# A nanobody against an AraC family regulator

The target is an AraC family transcriptional regulator from Gracilibacillus, possibly a single domain of it.

Target sequence: MSNYKILEKDAFRFIGFKTKLEGSVNIHAEEFSSQKTEFFKGIIHDGKMALLQPLSESKYGYGVVTTDKKTAYYYAGVRTTQKGIAGTEEVLFSGGKYLVLSDEGGLSRLAFDKLENQAFNQILTNDFEYTYNGKPIAEVLLNGNPADAEVEVWIPIE

Starting nanobody, numbered sequentially along the chain: DVQLVESGGGLVQPGGSLRLSCAYSGSYSNLADVDWYRQAPGKERELVAGIFVGGTNYADSTNYADSVKGRFTISRDSAKNTVYLQMNSLKPEDTAVYYCNALKETLWSSTDYWGQGTQVTVSS

Here is the predicted structure of the unmutated complex.
């Protein structure tokens, strides 16, 4: 299932709650799956995503992965130009080209993991025209339903 | 709201089998998990088995407490809005009230719903 697109996106701003990912420096490591799930479910359960809802520019929810040298971080949050709230941090997504993969049905975490595996192990190989540029990756829940999800993964490329 | 009704409990001899049912109704379109818990007298409620609902493109996935692996099987019949717990090779320590739990989760909130429970007694 290699239904990807290469899209030009404008720069945009994300705010979210942050956690450290343990066990790998690889931004798409499989061992992050349970950590991402536990974190995002906790943020929802604690009512923290509800606090972000009035700030959001859309109905989309964002899981964001970043790295600074040897540490990977994960964020749960929203796209917004509004002021953040206590405990949130900003991530800036650059304008430019993105590899965009989509899927629907089932659990969002399983879909994101599948799409990231396809992106990094099947599409972004030595023969591909573009490479991942190391900047933040977005896991986007389009329909607000993590149990029967409509999702995209946005990977910045150069 | 989601409503859950358990059935299928009863008295059974050690080594016997029972099949529990959890029928769910109401606003269940956003259910992520349906789980079975049990609570023995004087003990904390504990997870027994869980099933994650697969969408149109994914199969359901299951997990089990170590104490029941190989003996209990959780399954779902989506046409009947029912989750089953097949309990084989029952032991006296499986005696408990069994509860069905459903998690309704959206991007913005999550809520657990509980059934009233069904008694399982394993005794000679």
């Amino acid at each position: 299932m290699s239904n990807y697109k290469i899209l030009e996106k404008d720069a945009f701003r994300f705010i979210g709650f942050k956690t450290k990912l343990e066990g790998s420096v690889n931004i798409h490591a499989e061992e992050f799956s349970s950590q991402k799930t536990e974190f995002f479910k906790g943020i929802i359960h604690d009512g923290k995503m509800a606090l972000l809802q009035p700030l959001s520019e859309s109905k989309y929810g964002y899981g964001v992965v970043t790295t600074d040298k040897k540490t990977a971080y994960y964020y749960a949050g929203v796209r917004t130009t509004q002021k953040g709230i206590a405990g949130t941090e900003e991530v800036l997504f650059s304008g430019g080209k993105y590899l965009v993969l989509s899927d629907e049905g089932g659990l969002s975490r399983l879909a994101f993991d599948k799409l990231e595996n396809q992106a990094f192990n099947q599409i972004l190989t030595n023969d591909f025209e573009y490479t991942y540029n190391g900047k933040p990756i977005a896991e986007v829940l389009l329909n607000g339903n993590p149990a029967d999800a409509e999702v995209e993964v946005w990977i910045p490329i150069e | 709201d989601v409503q859950l009704v358990e059935s299928g409990g009863g008295l059974v001899q050690p080594g016997g089998s029972l099949r529990l049912s959890c029928a769910y109704s109401g606003s269940y379109s956003n259910l992520a998990d349906v789980d079975w818990y049990r609570q023995a007298p004087g003990k904390e409620r504990e997870l027994v088995a869980g099933i994650f609902v697969g969408g149109t493109n994914y199969a359901d996935s299951t997990n089990y407490a170590d104490s029941v692996k190989g003996r209990f099987t959780i399954s779902r019949d989506s046409a009947k809005n029912t989750v089953y717990l097949q309990m084989n090779s029952l032991k006296p320590e499986d005696t408990a009230v069994y509860y069905c739990n459903a998690l309704k989760e959206t991007l913005w909130s999550s809520t657990d719903y509980w059934g009233q429970g069904t008694q399982v007694t394993v005794s000679s």

Every structure and outcome here comes from a computer prediction, and none from an experiment.

## Around the target's Lys41

Q: What do tyrosine in place of the binder's Asp33 and methionine in place of its Glu105 do? In CDR1, Asp33 forms a salt bridge with the target's Lys41; in CDR3, Glu105 rests against the target's Lys41 and Pro146.

A: The pair comes out ahead in the prediction and becomes the running best. Tyr33 lies against Lys41, while Met105 keeps the old contacts and adds the target's Ile44. Lysine has a long hydrocarbon stem, and covering it and its neighbours may be worth more than this salt bridge.

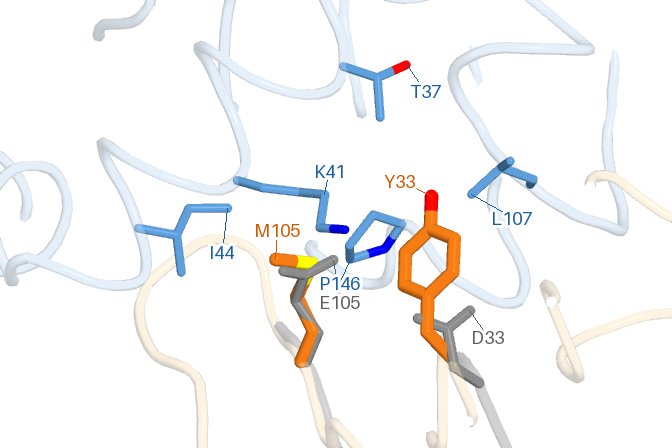
Positions 33 and 105 near the target's Lys41, Ile44 and Pro146, with old side chains gray, new ones orange and target residues blue. Here and below, any dashes link polar atoms that lie close in one sampled model; the description keeps to bonds found in a majority of the models.

Q: The binder's Tyr33 touches the target's Lys41, and Phe52 in CDR2 touches the target's Leu107 and Ala147. What about alanine in place of Tyr33 and arginine in place of Phe52?

A: By the model, this version is less likely to bind. Neither new residue keeps a steady contact. Alanine is probably too short, and charged arginine a poor partner for a nonpolar patch.

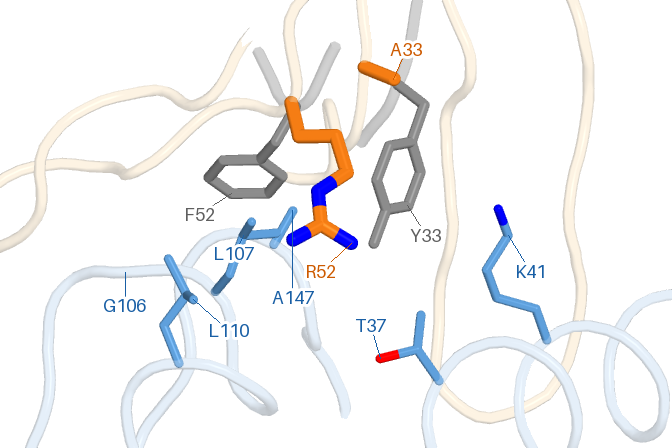
Ala33 and Arg52 with the target's Lys41, Leu107 and Ala147.

Q: How does the binder fare with phenylalanine in place of Tyr33 and tyrosine in place of Thr106? Tyr33 leans on the target's Lys41, while Thr106 only grazes the target's Ile44, Gly144 and Pro146.

A: It comes out ahead in the prediction, and both mutations join the running best. Phe33 touches the target's Lys41 and Leu107, and Tyr106 meets its Asn145. The binder's Asp35 now forms a salt bridge with Lys41, its Leu103 packs against that lysine, and its Asp112 hydrogen-bonds to the target's His45. Either mutation could be behind this closer fit.

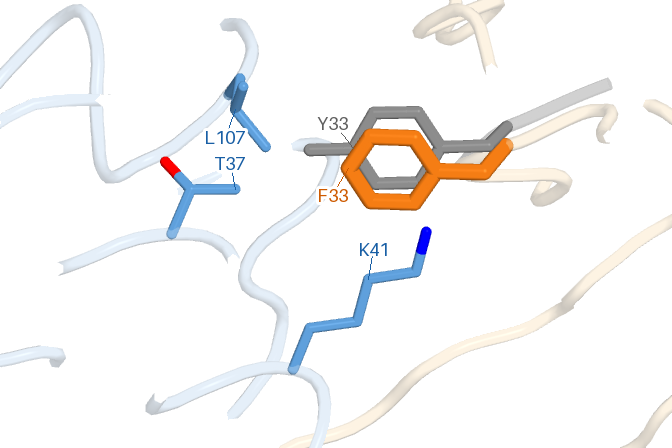
Phenylalanine in place of Tyr33, beside the target's Thr37, Lys41 and Leu107.

## CDR3 and the nearby helices

Q: What follows from glycine in place of the binder's Tyr106 and valine in place of its Leu107? Tyr106 touches the target's Asn145. Leu107 nestles among the target's Phe40, Met49, Gly61, Leu141 and Gly144, with a backbone hydrogen bond to Gly144.

A: The prediction puts this variant behind. Gly106 hardly touches the target. Val107 keeps the backbone bond but loses Phe40, Met49 and Gly61, so it seems too short for the pocket. A new backbone bond from the binder's Trp108 to the target's Ala50 does not make up the difference.

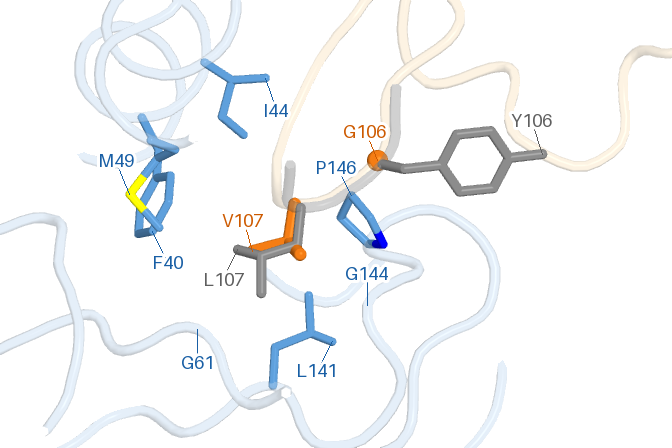
Gly106 and Val107 with the target's Phe40, Met49, Leu141 and Gly144.

Q: The binder's Met105 contacts the target's Lys41, Ile44 and Pro146, and its Asp112 hydrogen-bonds to the target's His45. What happens with isoleucine in place of Met105 and leucine in place of Asp112?

A: The model rates binding far less likely. Ile105 no longer reaches Lys41, and Leu112 only brushes His45. Methionine's reach, aspartate's hydrogen bond or both may be missed.

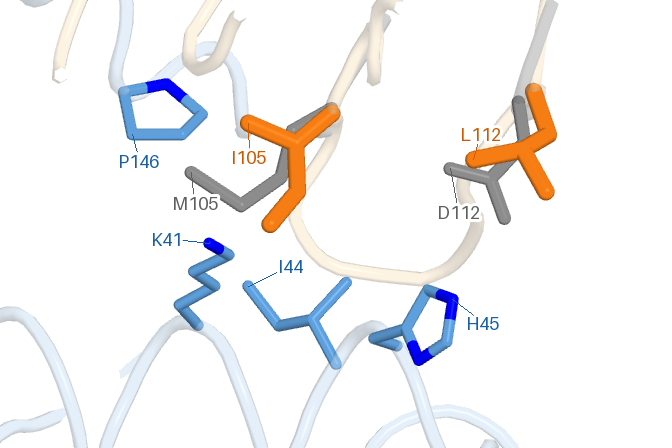
Ile105 and Leu112 beside the target's Lys41, Ile44, His45 and Pro146.

Q: What about tryptophan in place of the binder's Asp35 and tyrosine in place of its Ser110? Asp35 pairs with the target's Lys41, and Ser110 skims the target's Ile44 and His45.

A: This pair falls far behind in the prediction. The model cannot place the binder with confidence, so new contacts are unknown. Losing the charge pair or crowding the interface with large rings could be responsible.

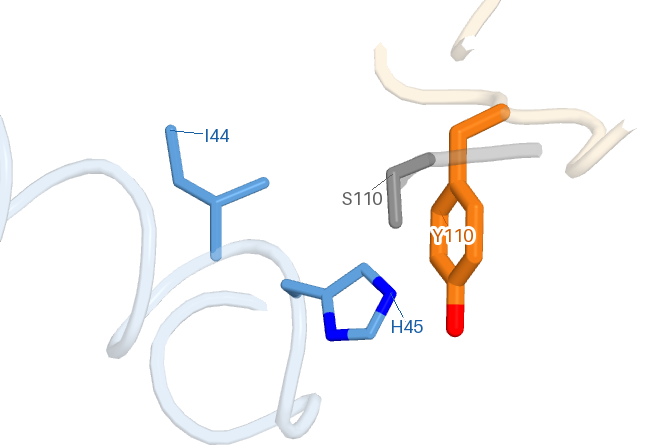
Tyrosine in place of Ser110 near the target's Ile44 and His45, with the variant laid onto the earlier design's pose.

## CDR1, CDR2 and the target's loops

Q: The binder's Phe33 touches the target's Lys41 and Leu107, and Tyr58 in CDR2 touches the target's Gly106. How do isoleucine in place of Phe33 and aspartate in place of Tyr58 fare?

A: Binding becomes much less likely, by the model. Ile33 keeps only Lys41, Asp58 has no steady partner, and the binder's Phe52 loses the target's Ala147. Isoleucine may lack the span of a ring, though the mutations cannot be judged separately.

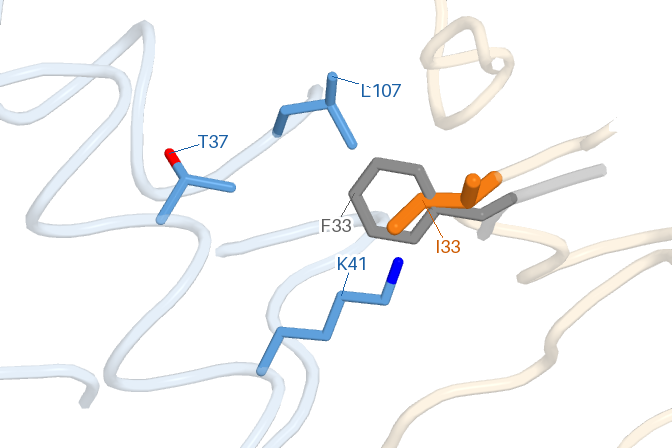
Isoleucine in place of Phe33, near the target's Thr37, Lys41 and Leu107.

Q: What comes of tyrosine in place of the binder's Phe33 and glycine in place of its Phe52? Phe33 rests on the target's Lys41 and Leu107, and Phe52 on the target's Leu107 and Ala147.

A: The model finds this version more likely to bind, and it becomes the running best. Tyr33 adds the target's Thr37, while Gly52 makes little contact. The binder's Gly55 gains a backbone hydrogen bond to Ala147, and its Asn30 bonds to the target's Asn145. Removing the ring at 52 may let CDR2 settle closer.

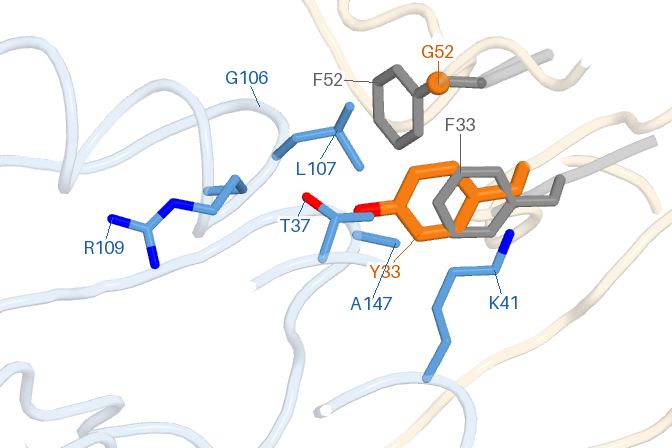
Tyr33 and Gly52 with the target's Thr37, Lys41, Leu107 and Ala147.

Q: The binder's Tyr33 touches the target's Thr37, Lys41 and Leu107; its Tyr106 now only skims the target's Ile44 and Gly144 to Pro146. What about phenylalanine in place of Tyr33 and asparagine in place of Tyr106?

A: They come out behind in the prediction. Phe33 keeps the same partners, and Asn106 makes only faint contact. The binder's Asn30 and Gly55 lose their hydrogen bonds, while its Asn57 and Tyr58 find new ones, suggesting that the loops shift.

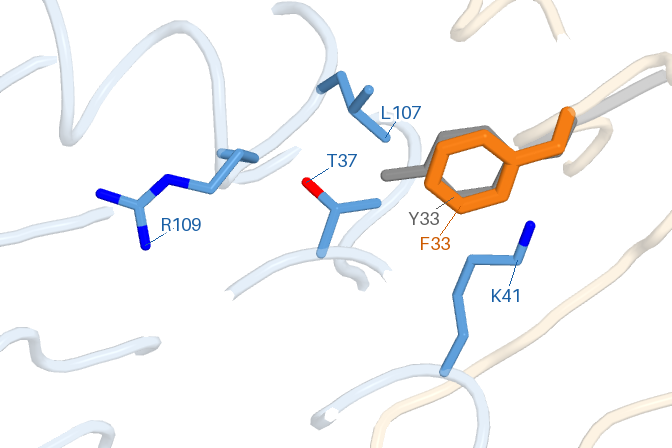
Phenylalanine in place of Tyr33, with the target's Thr37, Lys41, Leu107 and Arg109.

Q: What do threonine in place of the binder's Ala32 and asparagine in place of its Tyr106 do? Ala32 grazes the target's Leu107 and Ala147, and Tyr106 the target's Ile44 and Gly144 to Pro146.

A: The result is less likely to bind, by the model. Thr32 packs against Ala147, but the binder's Asn30 again loses its bond to the target's Asn145. Tyr106 may help position the loops despite its light contact.

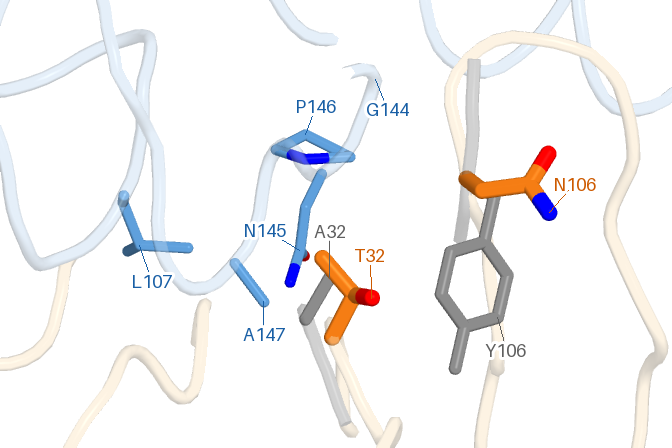
Thr32 and Asn106 along the target's loop from Gly144 to Ala147.

Q: The binder's Gly52 barely meets the target's Leu107, while the binder's own Leu107 sits among the target's Met49, Gly61, Leu141 and Gly144. What happens with phenylalanine in place of Gly52 and valine in place of Leu107?

A: The prediction places the variant far behind. Phe52 regains the target's Leu107 and Ala147, but Val107 loses Met49 and Gly61. An underfilled pocket probably contributes, and the restored ring may add to the cost.

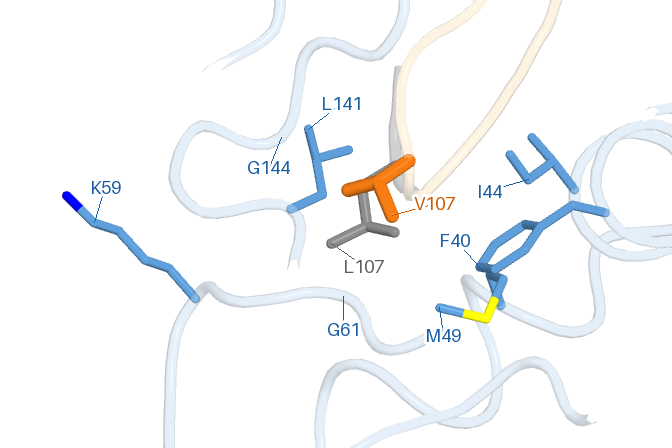
Valine in place of the binder's Leu107, among the target's Met49, Gly61, Leu141 and Gly144.

Q: How about histidine in place of the binder's Tyr58 and asparagine in place of its Tyr106? Tyr58 now lies against the target's Leu110 and Lys114 and hydrogen-bonds to the Leu110 backbone. Tyr106 brushes the target's Ile44 and Gly144 to Pro146.

A: The model again judges binding less likely. His58 keeps only the packing against Leu110, and the binder's Asn30 loses its bond once more. That loss accompanies Asn106 each time, casting suspicion on this mutation, although it is never tested alone.

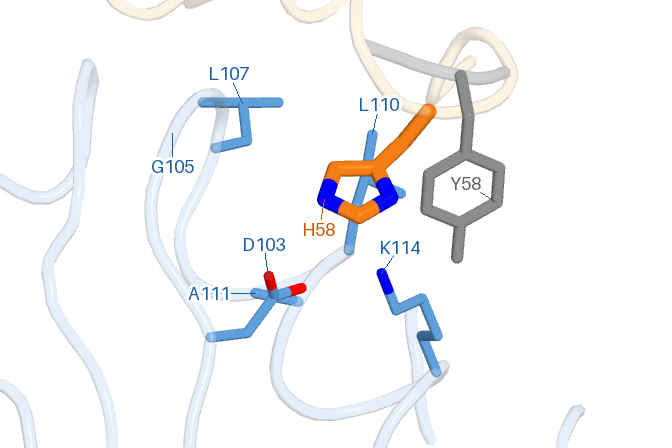
Histidine in place of Tyr58, beside the target's Leu110 and Lys114.

Q: The binder's Leu31 lightly touches the target's Ala147, and its Gly52 the target's Leu107. What follows from isoleucine in place of Leu31 and threonine in place of Gly52?

A: This design trails in the prediction. Ile31 has no steady contact. Thr52 packs against the target's Leu107, but the binder's Tyr33 loses that residue and its Gly55 loses the bond to Ala147. Even a modest side chain at 52 may get in the way.

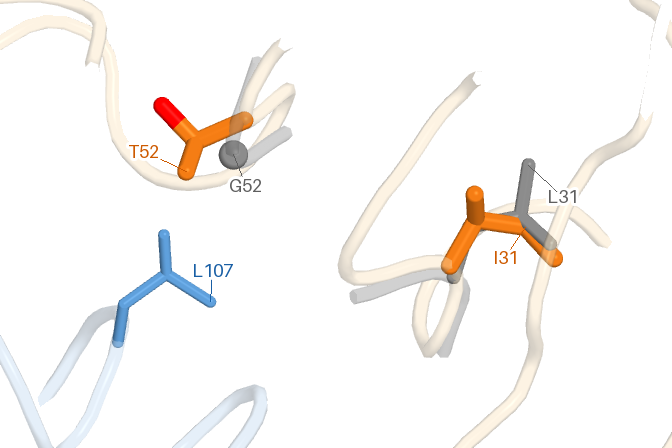
Ile31 and Thr52 with the target's Leu107.

## The Met49 pocket and the edges of the interface

Q: What about aspartate in place of the binder's Leu107 and methionine in place of its Trp108? Leu107 fills the pocket formed by the target's Met49, Gly61, Leu141 and Gly144, and Trp108 covers the target's Met49, Gln53 and Val78.

A: By the model, the pair is far less likely to bind. No reliable pose emerges. Burying a charge among nonpolar residues is usually costly, and methionine lacks tryptophan's broad face.

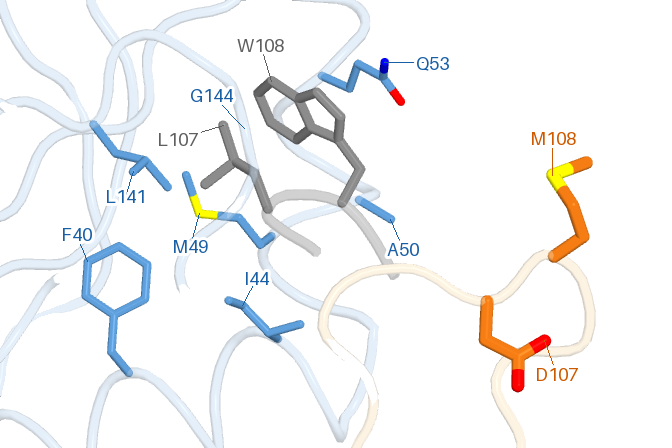
Asp107 and Met108 near the target's Met49, Gln53 and Leu141, with the variant laid onto the earlier design's pose.

Q: The binder's Asn30 hydrogen-bonds to the target's Asn145, and its Leu103 now just grazes the target's Lys41 and His45. How do leucine in place of Asn30 and isoleucine in place of Leu103 fare?

A: They end up behind in the prediction. Both make only glancing contact. Leucine's side chain cannot form hydrogen bonds, which may explain the setback.

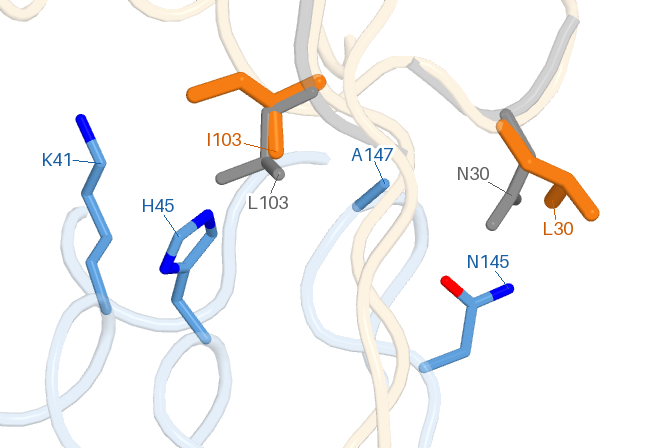
Leu30 and Ile103 with the target's Lys41, His45, Asn145 and Ala147.

Q: What do tryptophan in place of the binder's Tyr33 and leucine in place of its Gly54 do? Tyr33 spans the target's Thr37, Lys41 and Leu107, while Gly54 skims the target's Gly106, Leu107 and Ala147.

A: Predicted binding falls far behind. Trp33 loses the target's Leu107. Leu54 touches Ala147, but the binder's Gly55 loses its backbone bond there, and its Asn57 and Ser61 no longer pack against the target's Leu110. Extra bulk probably pushes CDR2 away.

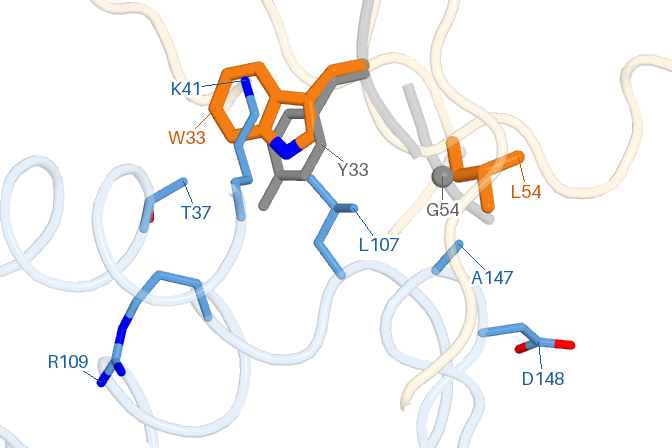
Trp33 and Leu54 near the target's Thr37, Lys41, Leu107 and Ala147.

Q: The binder's Gly55 has a backbone bond to the target's Ala147, and its Tyr58 contacts the target's Leu110 and Lys114. What happens with serine in place of Gly55 and glutamate in place of Tyr58?

A: The variant comes out about level in the prediction, so the running best stays. Ser55 keeps the backbone bond and adds hydrogen bonds to the target's Asp148 and Gly106 backbone. Glu58 has no steady contact. Gain and loss may cancel, or neither may matter much.

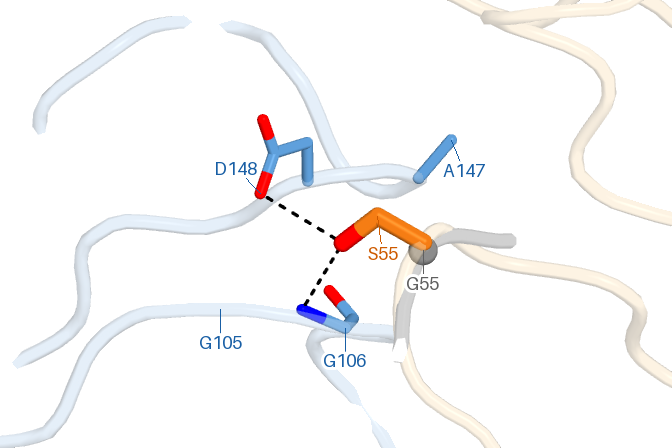
Serine in place of Gly55, with the target's Gly106, Ala147 and Asp148.

## The whole interface

The best design overall comes from step 8. It differs from the start by Tyr33, Gly52, Met105 and Tyr106, and is far more likely to bind, by the model, with a confidently predicted interface.

Final sequence: DVQLVESGGGLVQPGGSLRLSCAYSGSYSNLAYVDWYRQAPGKERELVAGIGVGGTNYADSTNYADSVKGRFTISRDSAKNTVYLQMNSLKPEDTAVYYCNALKMYLWSSTDYWGQGTQVTVSS

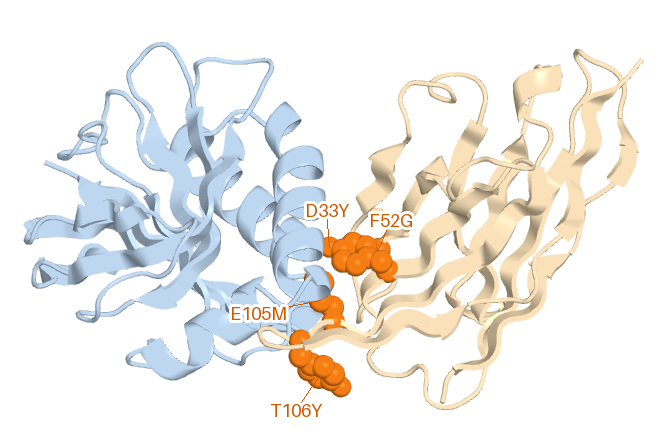
The final complex, with the target pale blue, the binder pale orange and side chains that differ from the start as orange spheres.

Since the mutations come in pairs, preferences at single positions are inferences. In CDR3, the predictions favor leucine at 107 and tryptophan at 108 around the target's Met49, methionine at 105 reaching the target's Lys41, Ile44 and Pro146, and tyrosine at 106. They also favor a tyrosine or phenylalanine ring at binder position 33 against Lys41.

The favored polar partners are the binder's Asp35 for the target's Lys41, Asp112 for His45 and Asn30 for Asn145. CDR2 does best with glycine at 52 and 54, apparently letting the backbone at 55 reach the target's Ala147. The binder's Tyr58 covers the target's Leu110 and Lys114, but may be replaceable alongside Ser55.

The predictions argue against a shorter or charged residue at binder position 107, alanine, isoleucine or tryptophan at 33, nonpolar replacements for those polar partners, and bulk where CDR2 meets the target's loops.